# Minibinder variants against RuvC

The target was the bacterial crossover junction endodeoxyribonuclease RuvC.

Target sequence: MQRFIRILGIDPGTRTTGFGIVEQCGFDVHFVCCGVIKSTVSLPMHSRLQEIYDGICEVMEKHTPHHAAIENVFMAKNPSSAIKLGQARGVLLLAASKFHLPLQEFSAKAVKQAVVGYGQAGKEQMQQAVRALLKLSATPSSDAADALAVAMCCASHLAVNRVADKVRQ

Starting binder sequence: RDEEEYARLIELLNRAGREYAERVRELARSPEERERYFDAFEDAAAEVLRKGDDFPEDFVDEVLELAQ

Predicted starting complex, target first:
Amino acid sequence: MQRFIRILGIDPGTRTTGFGIVEQCGFDVHFVCCGVIKSTVSLPMHSRLQEIYDGICEVMEKHTPHHAAIENVFMAKNPSSAIKLGQARGVLLLAASKFHLPLQEFSAKAVKQAVVGYGQAGKEQMQQAVRALLKLSATPSSDAADALAVAMCCASHLAVNRVADKVRQ
Amino acid sequence: RDEEEYARLIELLNRAGREYAERVRELARSPEERERYFDAFEDAAAEVLRKGDDFPEDFVDEVLELAQ
């Protein structure tokens, strides 16, 4: 059986957090799964954060990834939204720590460049690029596609880092 | 080195690596063969970087020949 590095990509959100998992061998990347974790908007924030945490922990338990990757938060002009997104990111980071996952963070620009080839791609372009590169039969939702793109970006960086490590040998 | 050079390296290697992976999917008949093909790619890419060369246009084809 071939050894793969399994990478969990995370697109944080207080209402909807996207997740996507790929497996990598060298520069080859295969789809494993994707989906979303929704919080219950009518609950207080501390309960919604528990839902997000529990949801991502279930994904980590079920799929046993070797690496986690998360998208950086773009600076919002609304301080309240920025704080809430930071809280959601915080529980996702805590989950990665609980499962002892190495975690890398990527900007939206870096993710788009890695997947689409340029940094200003729109949502439809990202969804189509993810579908094409992972050879999916259906287009994933926007949040799931963004999470898969984060995982693919991480895969590209890990592959390049292996080359860089060999340069030093 | 600096952030701009690293970003350019990632872009170049990612493009070549995706092309190579497509070719390897058609050529490799076992997981062990796939690993050997990708080890060859990584070794060749590391050698180009050690020399400070630009990646040649036929890099993927050259590596495939060496891996066989």

Nothing was measured in the lab: all structures and effects on binding were computational predictions.

## Target residues C25 to D28 and the helix around V160

The binder mutation R34Q, in helix 2, raised predicted affinity over the starting design. Like the arginine, the glutamine lay against target C25, but it also hydrogen-bonded to target D28, which may have outweighed the loss of contact between binder P31 and target Q2. This variant became the reference, the design against which new mutations were made and compared.

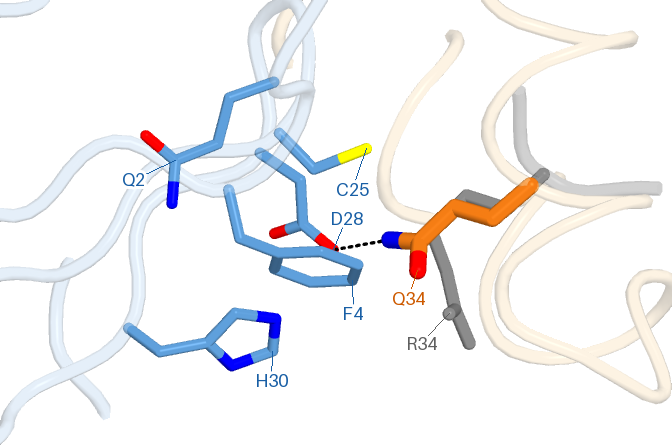
R34Q, with the old side chain in gray, the new one in orange, and target Q2, F4, C25, D28 and H30 in blue. Only one of the repeated predictions is pictured each time, with dashes for its possible hydrogen bonds; a bond that most other predictions lack is treated as absent in the text.

L13I, in binder helix 1, ranked worse and was dropped. Leucine touched target F27, V160 and V163, whereas isoleucine, which branches closer to the backbone, no longer reached V163. Poorer coverage of this hydrophobic patch was a likely cause, although nearby binder contacts also shifted.

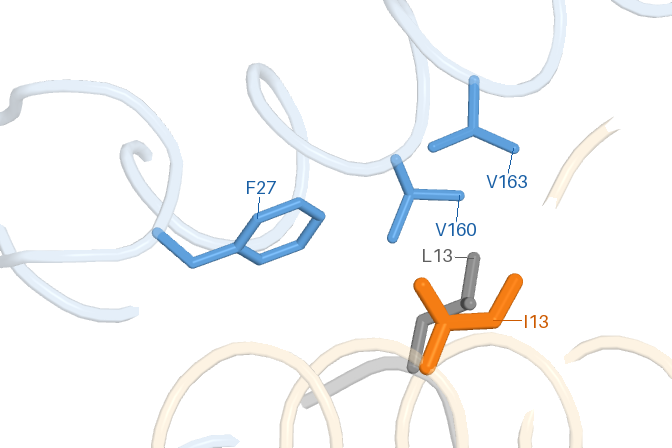
L13I beside target F27, V160 and V163.

With Y6F in helix 1, predicted affinity was lower, so the tyrosine stayed. It had rested on target H157 and V160 and hydrogen-bonded to N161. Phenylalanine made no lasting contact, suggesting that in this reference the hydroxyl helped hold the ring against the target.

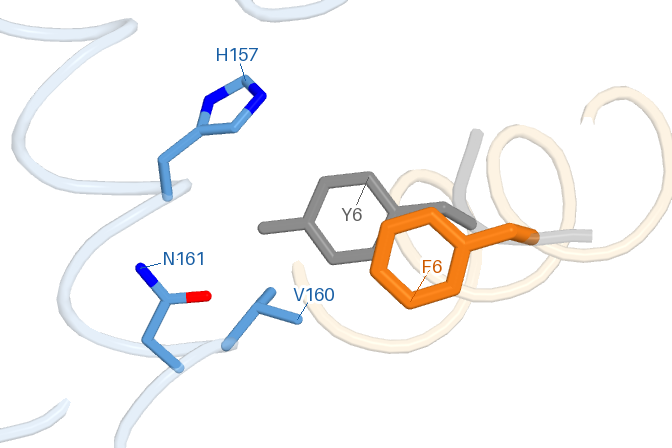
Y6F with target H157, V160 and N161.

Combining R25N in helix 1 with F41V in helix 2 gave a variant that ranked far worse and was discarded. Binder R25 had formed a salt bridge with target D28, and binder F41 had leaned on target F27. The variant could not be placed reliably on the target, so its contacts were unknown. Losing the charge, the aromatic ring or both could have been responsible.

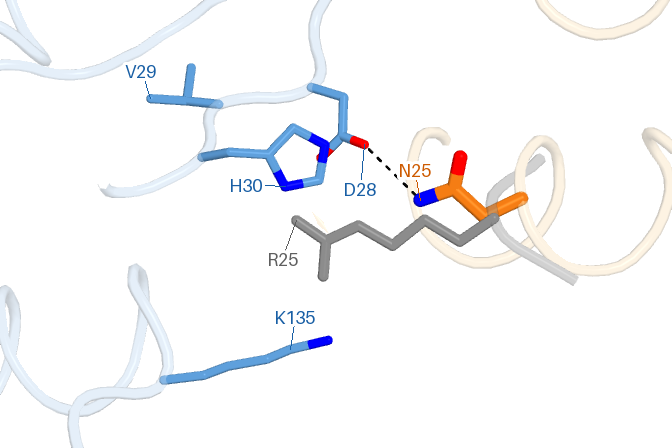
R25N with target D28, V29, H30 and K135.

N14L, in helix 1, was expected to enhance affinity and entered the reference. Asparagine had offered a hydrogen bond to target S156, while leucine settled against F27, S156 and V160. A nonpolar side chain apparently suited this largely hydrophobic surface better. The gain came even though binder Y6 lost its hydrogen bond to target N161, so that bond seemed dispensable here.

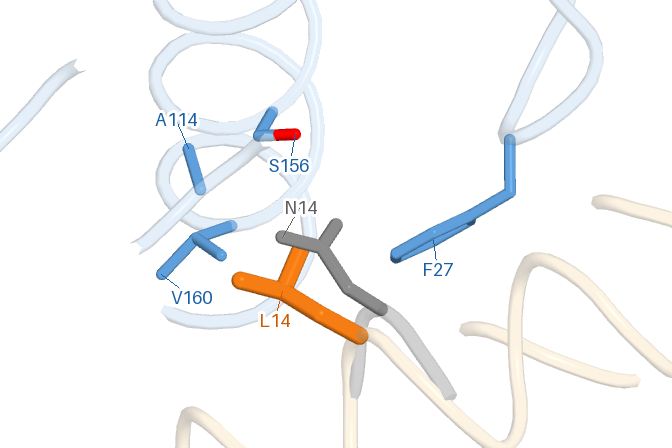
N14L among target F27, A114, S156 and V160.

The helix 1 pair L13F and R25S lowered predicted affinity sharply and was not kept. Phenylalanine retained target F27 and V163 and added A159 and V160. Serine, however, gave up the arginine's salt bridge to target D28 and its hydrogen bond to the V29 backbone, and binder E22 parted from target K135. These polar losses offered the simpler explanation, but a poor fit of the larger ring could not be excluded.

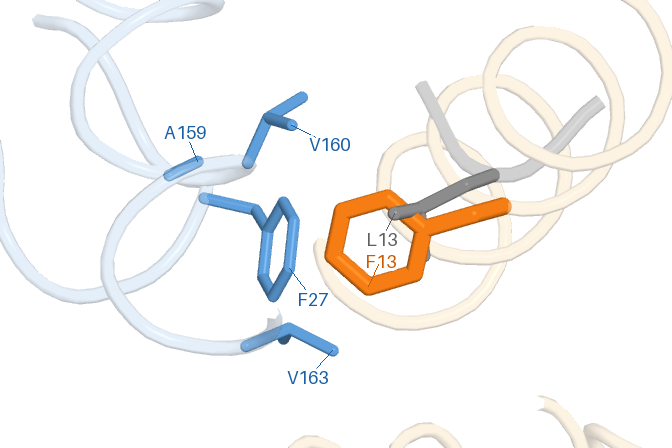
L13F near target F27, A159, V160 and V163.

## Polar contacts at target Q113, K135, R162 and K166

A variant carrying E11S in helix 1 and D39Y in helix 2 ranked worse, leaving the reference unchanged. The short serine lost the glutamate's hydrogen bond to target Q113, and the tyrosine only grazed target K166, as the aspartate had. Binder F38 also slipped off target F27. The pair seemed to give up contacts without replacing them.

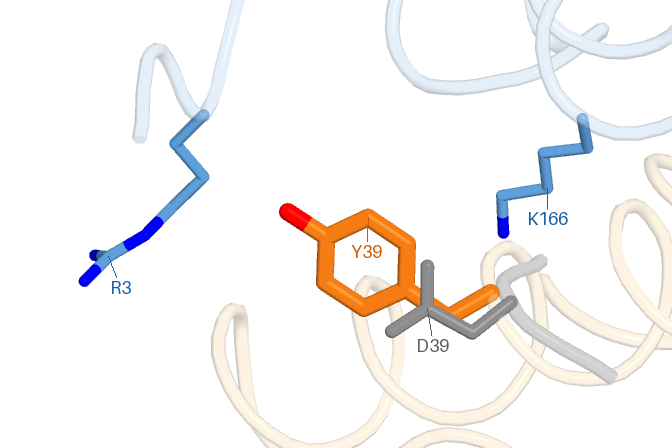
D39Y with target R3 and K166.

Predicted affinity was much lower with E22Y in helix 1 and E42D in helix 2, and both were rejected. Tyrosine could not replace the salt bridge from binder E22 to target K135. At position 42, glutamate had paired with both target R162 and K166, while the shorter aspartate paired only with R162. Charge and reach may both have mattered, though their effects were not separated.

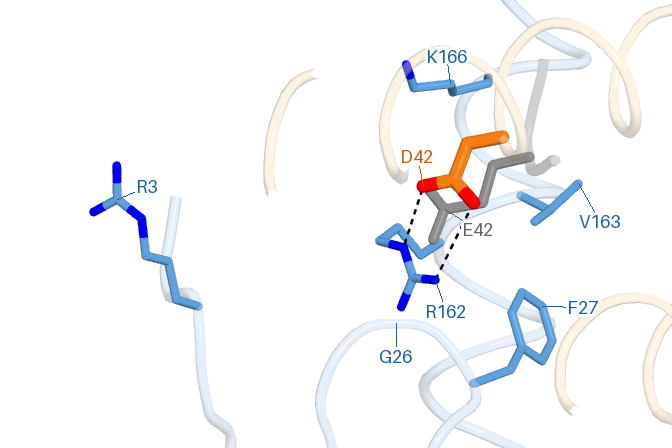
E42D with target residues including R162, V163 and K166.

## The target's N-terminus and the strands around F27

Together, D2S in the binder's opening loop and E35L in helix 2 ranked better, and both joined the reference. Position 2 had no stable target contact before or after. At position 35, glutamate had touched target Q2, whereas leucine lay against R3 and C25. This new packing was the visible candidate for the gain, but a contribution from D2S remained possible.

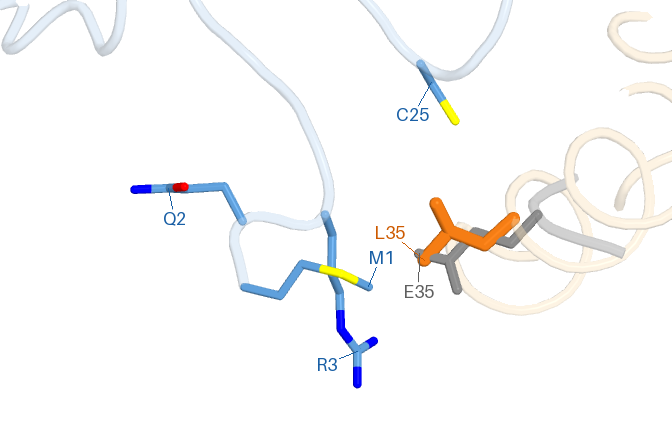
E35L beside target M1, Q2, R3 and C25.

R25E in helix 1 with A45W in helix 2 was expected to reduce affinity greatly, and neither was retained. No dependable model of the complex emerged, so any explanation rested on the old contacts. Glutamate reversed the charge that had paired with target D28, and tryptophan added considerable bulk where alanine had already met target V163.

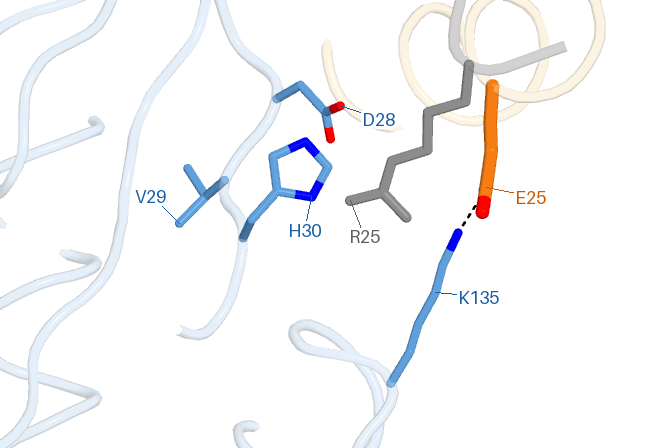
R25E near target D28, V29, H30 and K135.

## Target D28 and the helix from R162 to V167

Replacing two binder alanines, through A21S in helix 1 and A46V in helix 2, made the design rank far worse, so both alanines stayed. Serine added hydrogen bonds to the target backbone at F27 and D28, and valine added target V163 to the existing K166 and V167 contacts. Elsewhere, binder R25 lost its packing on target D28, binder F38 left target F27, and binder E32 lost a salt bridge to target R3. Larger side chains at these close approaches may have displaced the helices.

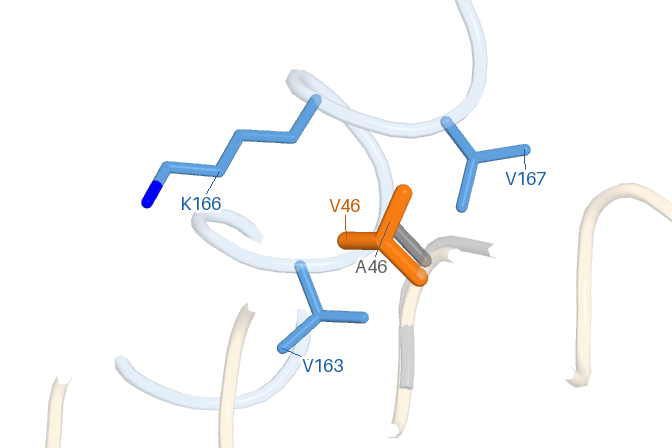
A46V with target V163, K166 and V167.

The adjacent helix 2 mutations E42I and D43M gave much lower predicted affinity and were set aside. Isoleucine still touched target R162, V163 and K166 but could not form the glutamate's salt bridges. Methionine likewise lost the aspartate's bridge to K166. Packing alone seemed a poor substitute for negative charge along this basic stretch of the target.

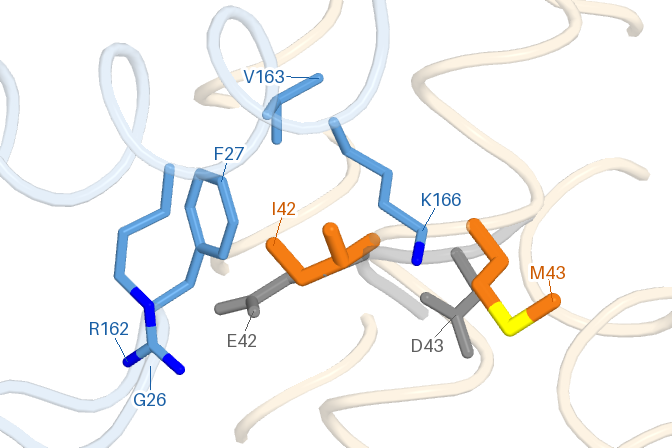
E42I and D43M with target residues including R162, V163 and K166.

On its own, R25T in helix 1 ranked worse, and the arginine was kept. Threonine scarcely reached target D28 and made neither the salt bridge nor the hydrogen bond to the V29 backbone. Binder L14 also lost contact with target F27. This single mutation supported the value of a long, positive side chain here, despite the like charge of target K135 nearby.

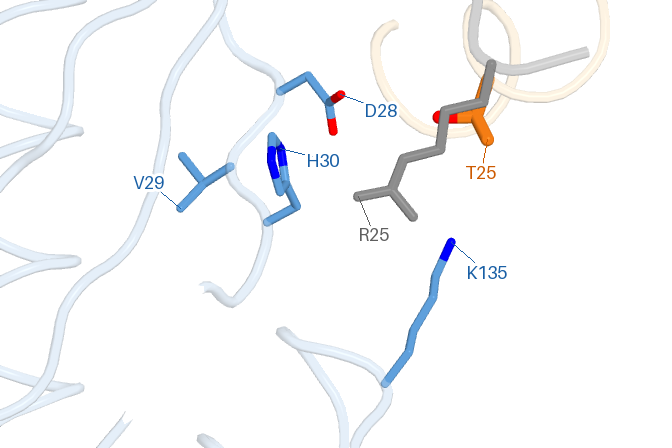
R25T beside target D28, V29, H30 and K135.

## The target's G26–F27 turn and its surroundings

Q34L and F38L, both in helix 2, were expected to reduce affinity and were not adopted. Binder L34 kept target C25 but lost F4. Binder L38 kept target C25 and G26 and gained R3, but no longer covered F27 or D28. New salt bridges to target R3 from binder D39 and E42 apparently did not make up for these changes and for a looser hold by binder R25.

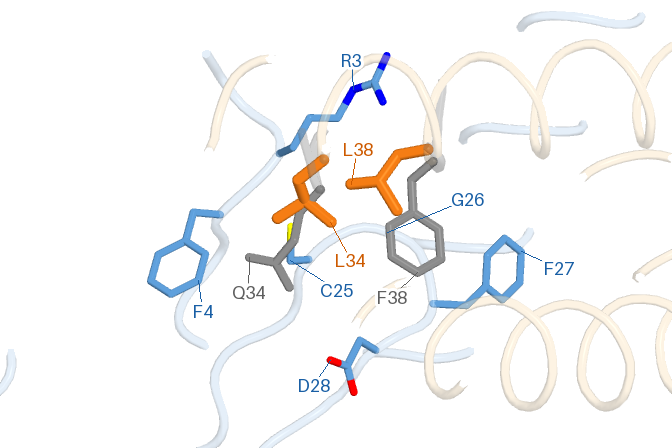
Q34L and F38L with target R3, F4, C25, G26, F27 and D28.

Predicted affinity fell with F38R and D39E in helix 2, so the reference stood. Arginine stayed on target C25 and G26, lost F27 and D28, and brought a positive charge close to target R162. Position 39 lost its backbone hydrogen bond to target K166. Charge repulsion was one plausible cost, though neither mutation was tested alone.

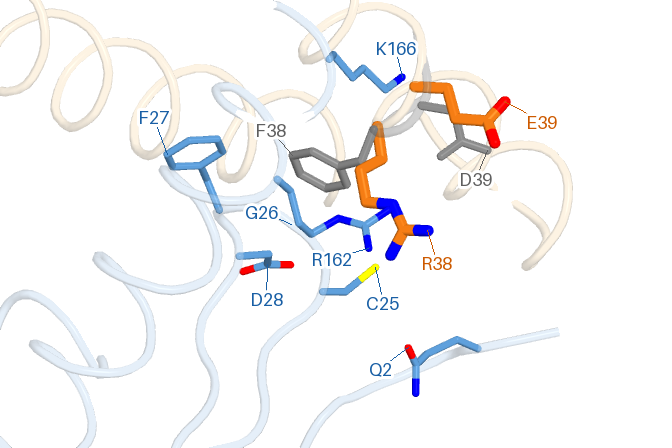
F38R and D39E with target residues including C25, G26, F27, R162 and K166.

The helix 1 mutation L13V ranked worse and was left out. Valine held on to target F27 but fell short of V163, as isoleucine had. Both results suggested that β-branched side chains lacked the shape or reach to span this patch.

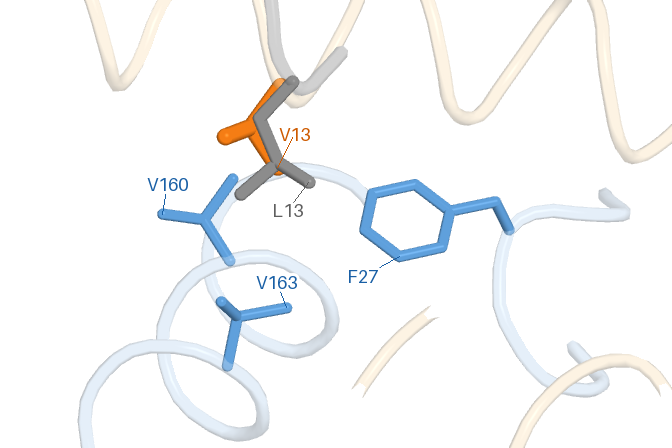
L13V against target F27, V160 and V163.

With P31R and F38V in helix 2, predicted affinity was higher, and the pair was carried into the reference. Arginine preserved the contact with target F4 and added a salt bridge to E23. Valine touched only target C25 and G26, giving up F27 and D28. Binder L35 also gained target F4, and binder D39 paired with target R3. An aromatic ring at position 38 was evidently not essential, but it was unclear whether valine helped or was merely offset by R31.

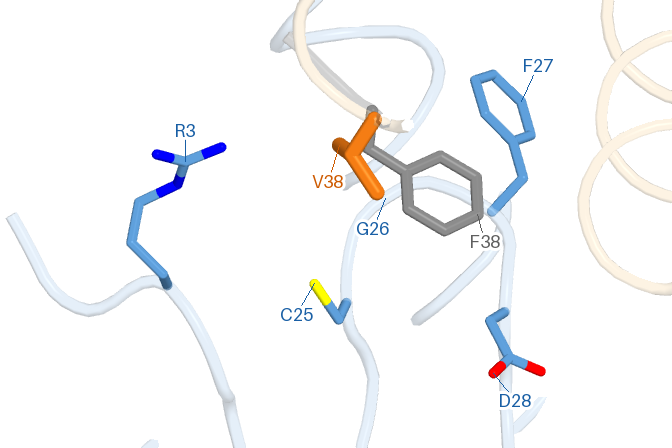
F38V near target R3, C25, G26, F27 and D28.

The double mutation A21D and R25E in helix 1 ranked far worse and was abandoned. Aspartate hydrogen-bonded to the target backbone at F27 and D28, and glutamate to target H30. However, both acids now sat beside target D28, the arginine's salt bridge was gone, and binder E22 lost target K135. Electrostatic repulsion probably outweighed the new hydrogen bonds.

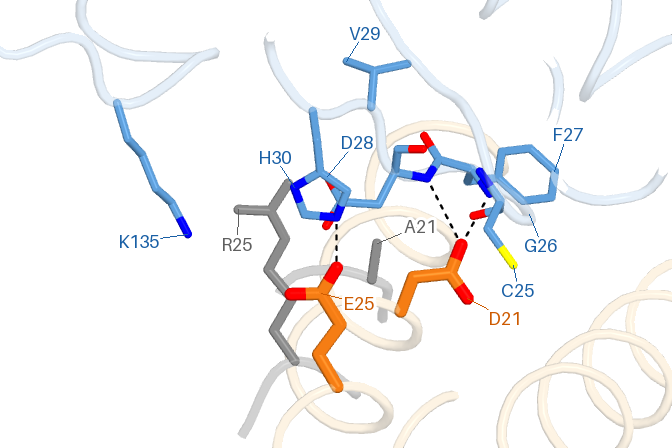
A21D and R25E with target residues including F27, D28, H30 and K135.

## Target A114 and S156

R18Q, in helix 1, left predicted affinity essentially unchanged, and the reference kept its arginine. That side chain had hydrogen-bonded to target S156 and the A114 backbone, whereas glutamine only brushed target F27 and S156. The contacts did not explain the neutral outcome, unless those bonds contributed little.

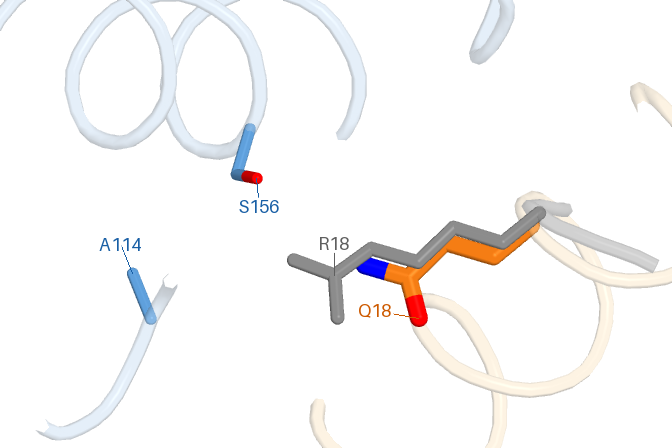
R18Q with target A114 and S156.

## The interface as a whole

The best design carried D2S, N14L, P31R, R34Q, E35L and F38V, and it ranked far better than the starting binder.

Final binder sequence: RSEEEYARLIELLLRAGREYAERVRELARSREEQLRYVDAFEDAAAEVLRKGDDFPEDFVDEVLELAQ

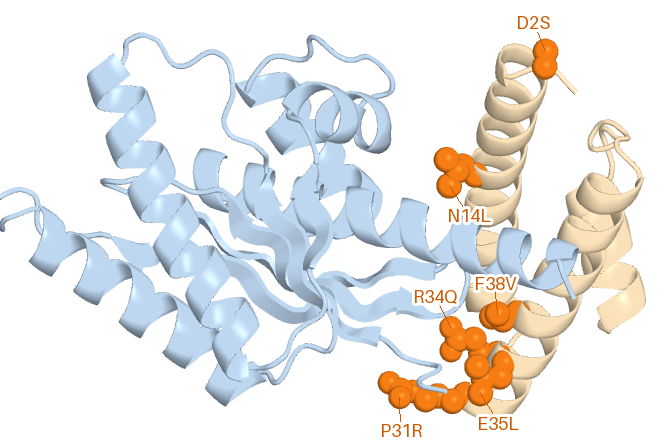
The final complex, with the target in pale blue, the binder in pale orange and side chains that differ from the start as orange spheres.

The predictions favored a hydrophobic center over target F27, V160 and V163. Leucine was preferred at binder positions 13 and 14, with I10 and F41 also covering this surface. Toward target R3, F4, E23 and C25, the favored binder combination was R31, Q34, L35 and V38, mixing packing with a salt bridge. Of these, only Q34 was introduced alone, and its early hydrogen bond to target D28 did not persist.

Around that center, the predictions favored complementary charges: arginine at binder position 25 for target D28, glutamate at 22 for target K135, and glutamate at 42 with aspartate at 43 for the target's R162 and K166 stretch. The evidence was firmest for R25, since every variant that replaced it ranked worse, including a single mutation. The acidic positions were changed only in pairs.

The predictions argued against β-branched residues at binder position 13, acids facing target D28, and shortening or neutralizing binder E42. Variants that enlarged binder A21, A45 or A46 also fared badly, although always with a second mutation present. Extra hydrogen bonds were an unreliable guide on their own, and higher predicted affinity generally came from adding contacts while preserving the hydrophobic center and the main charge pairs.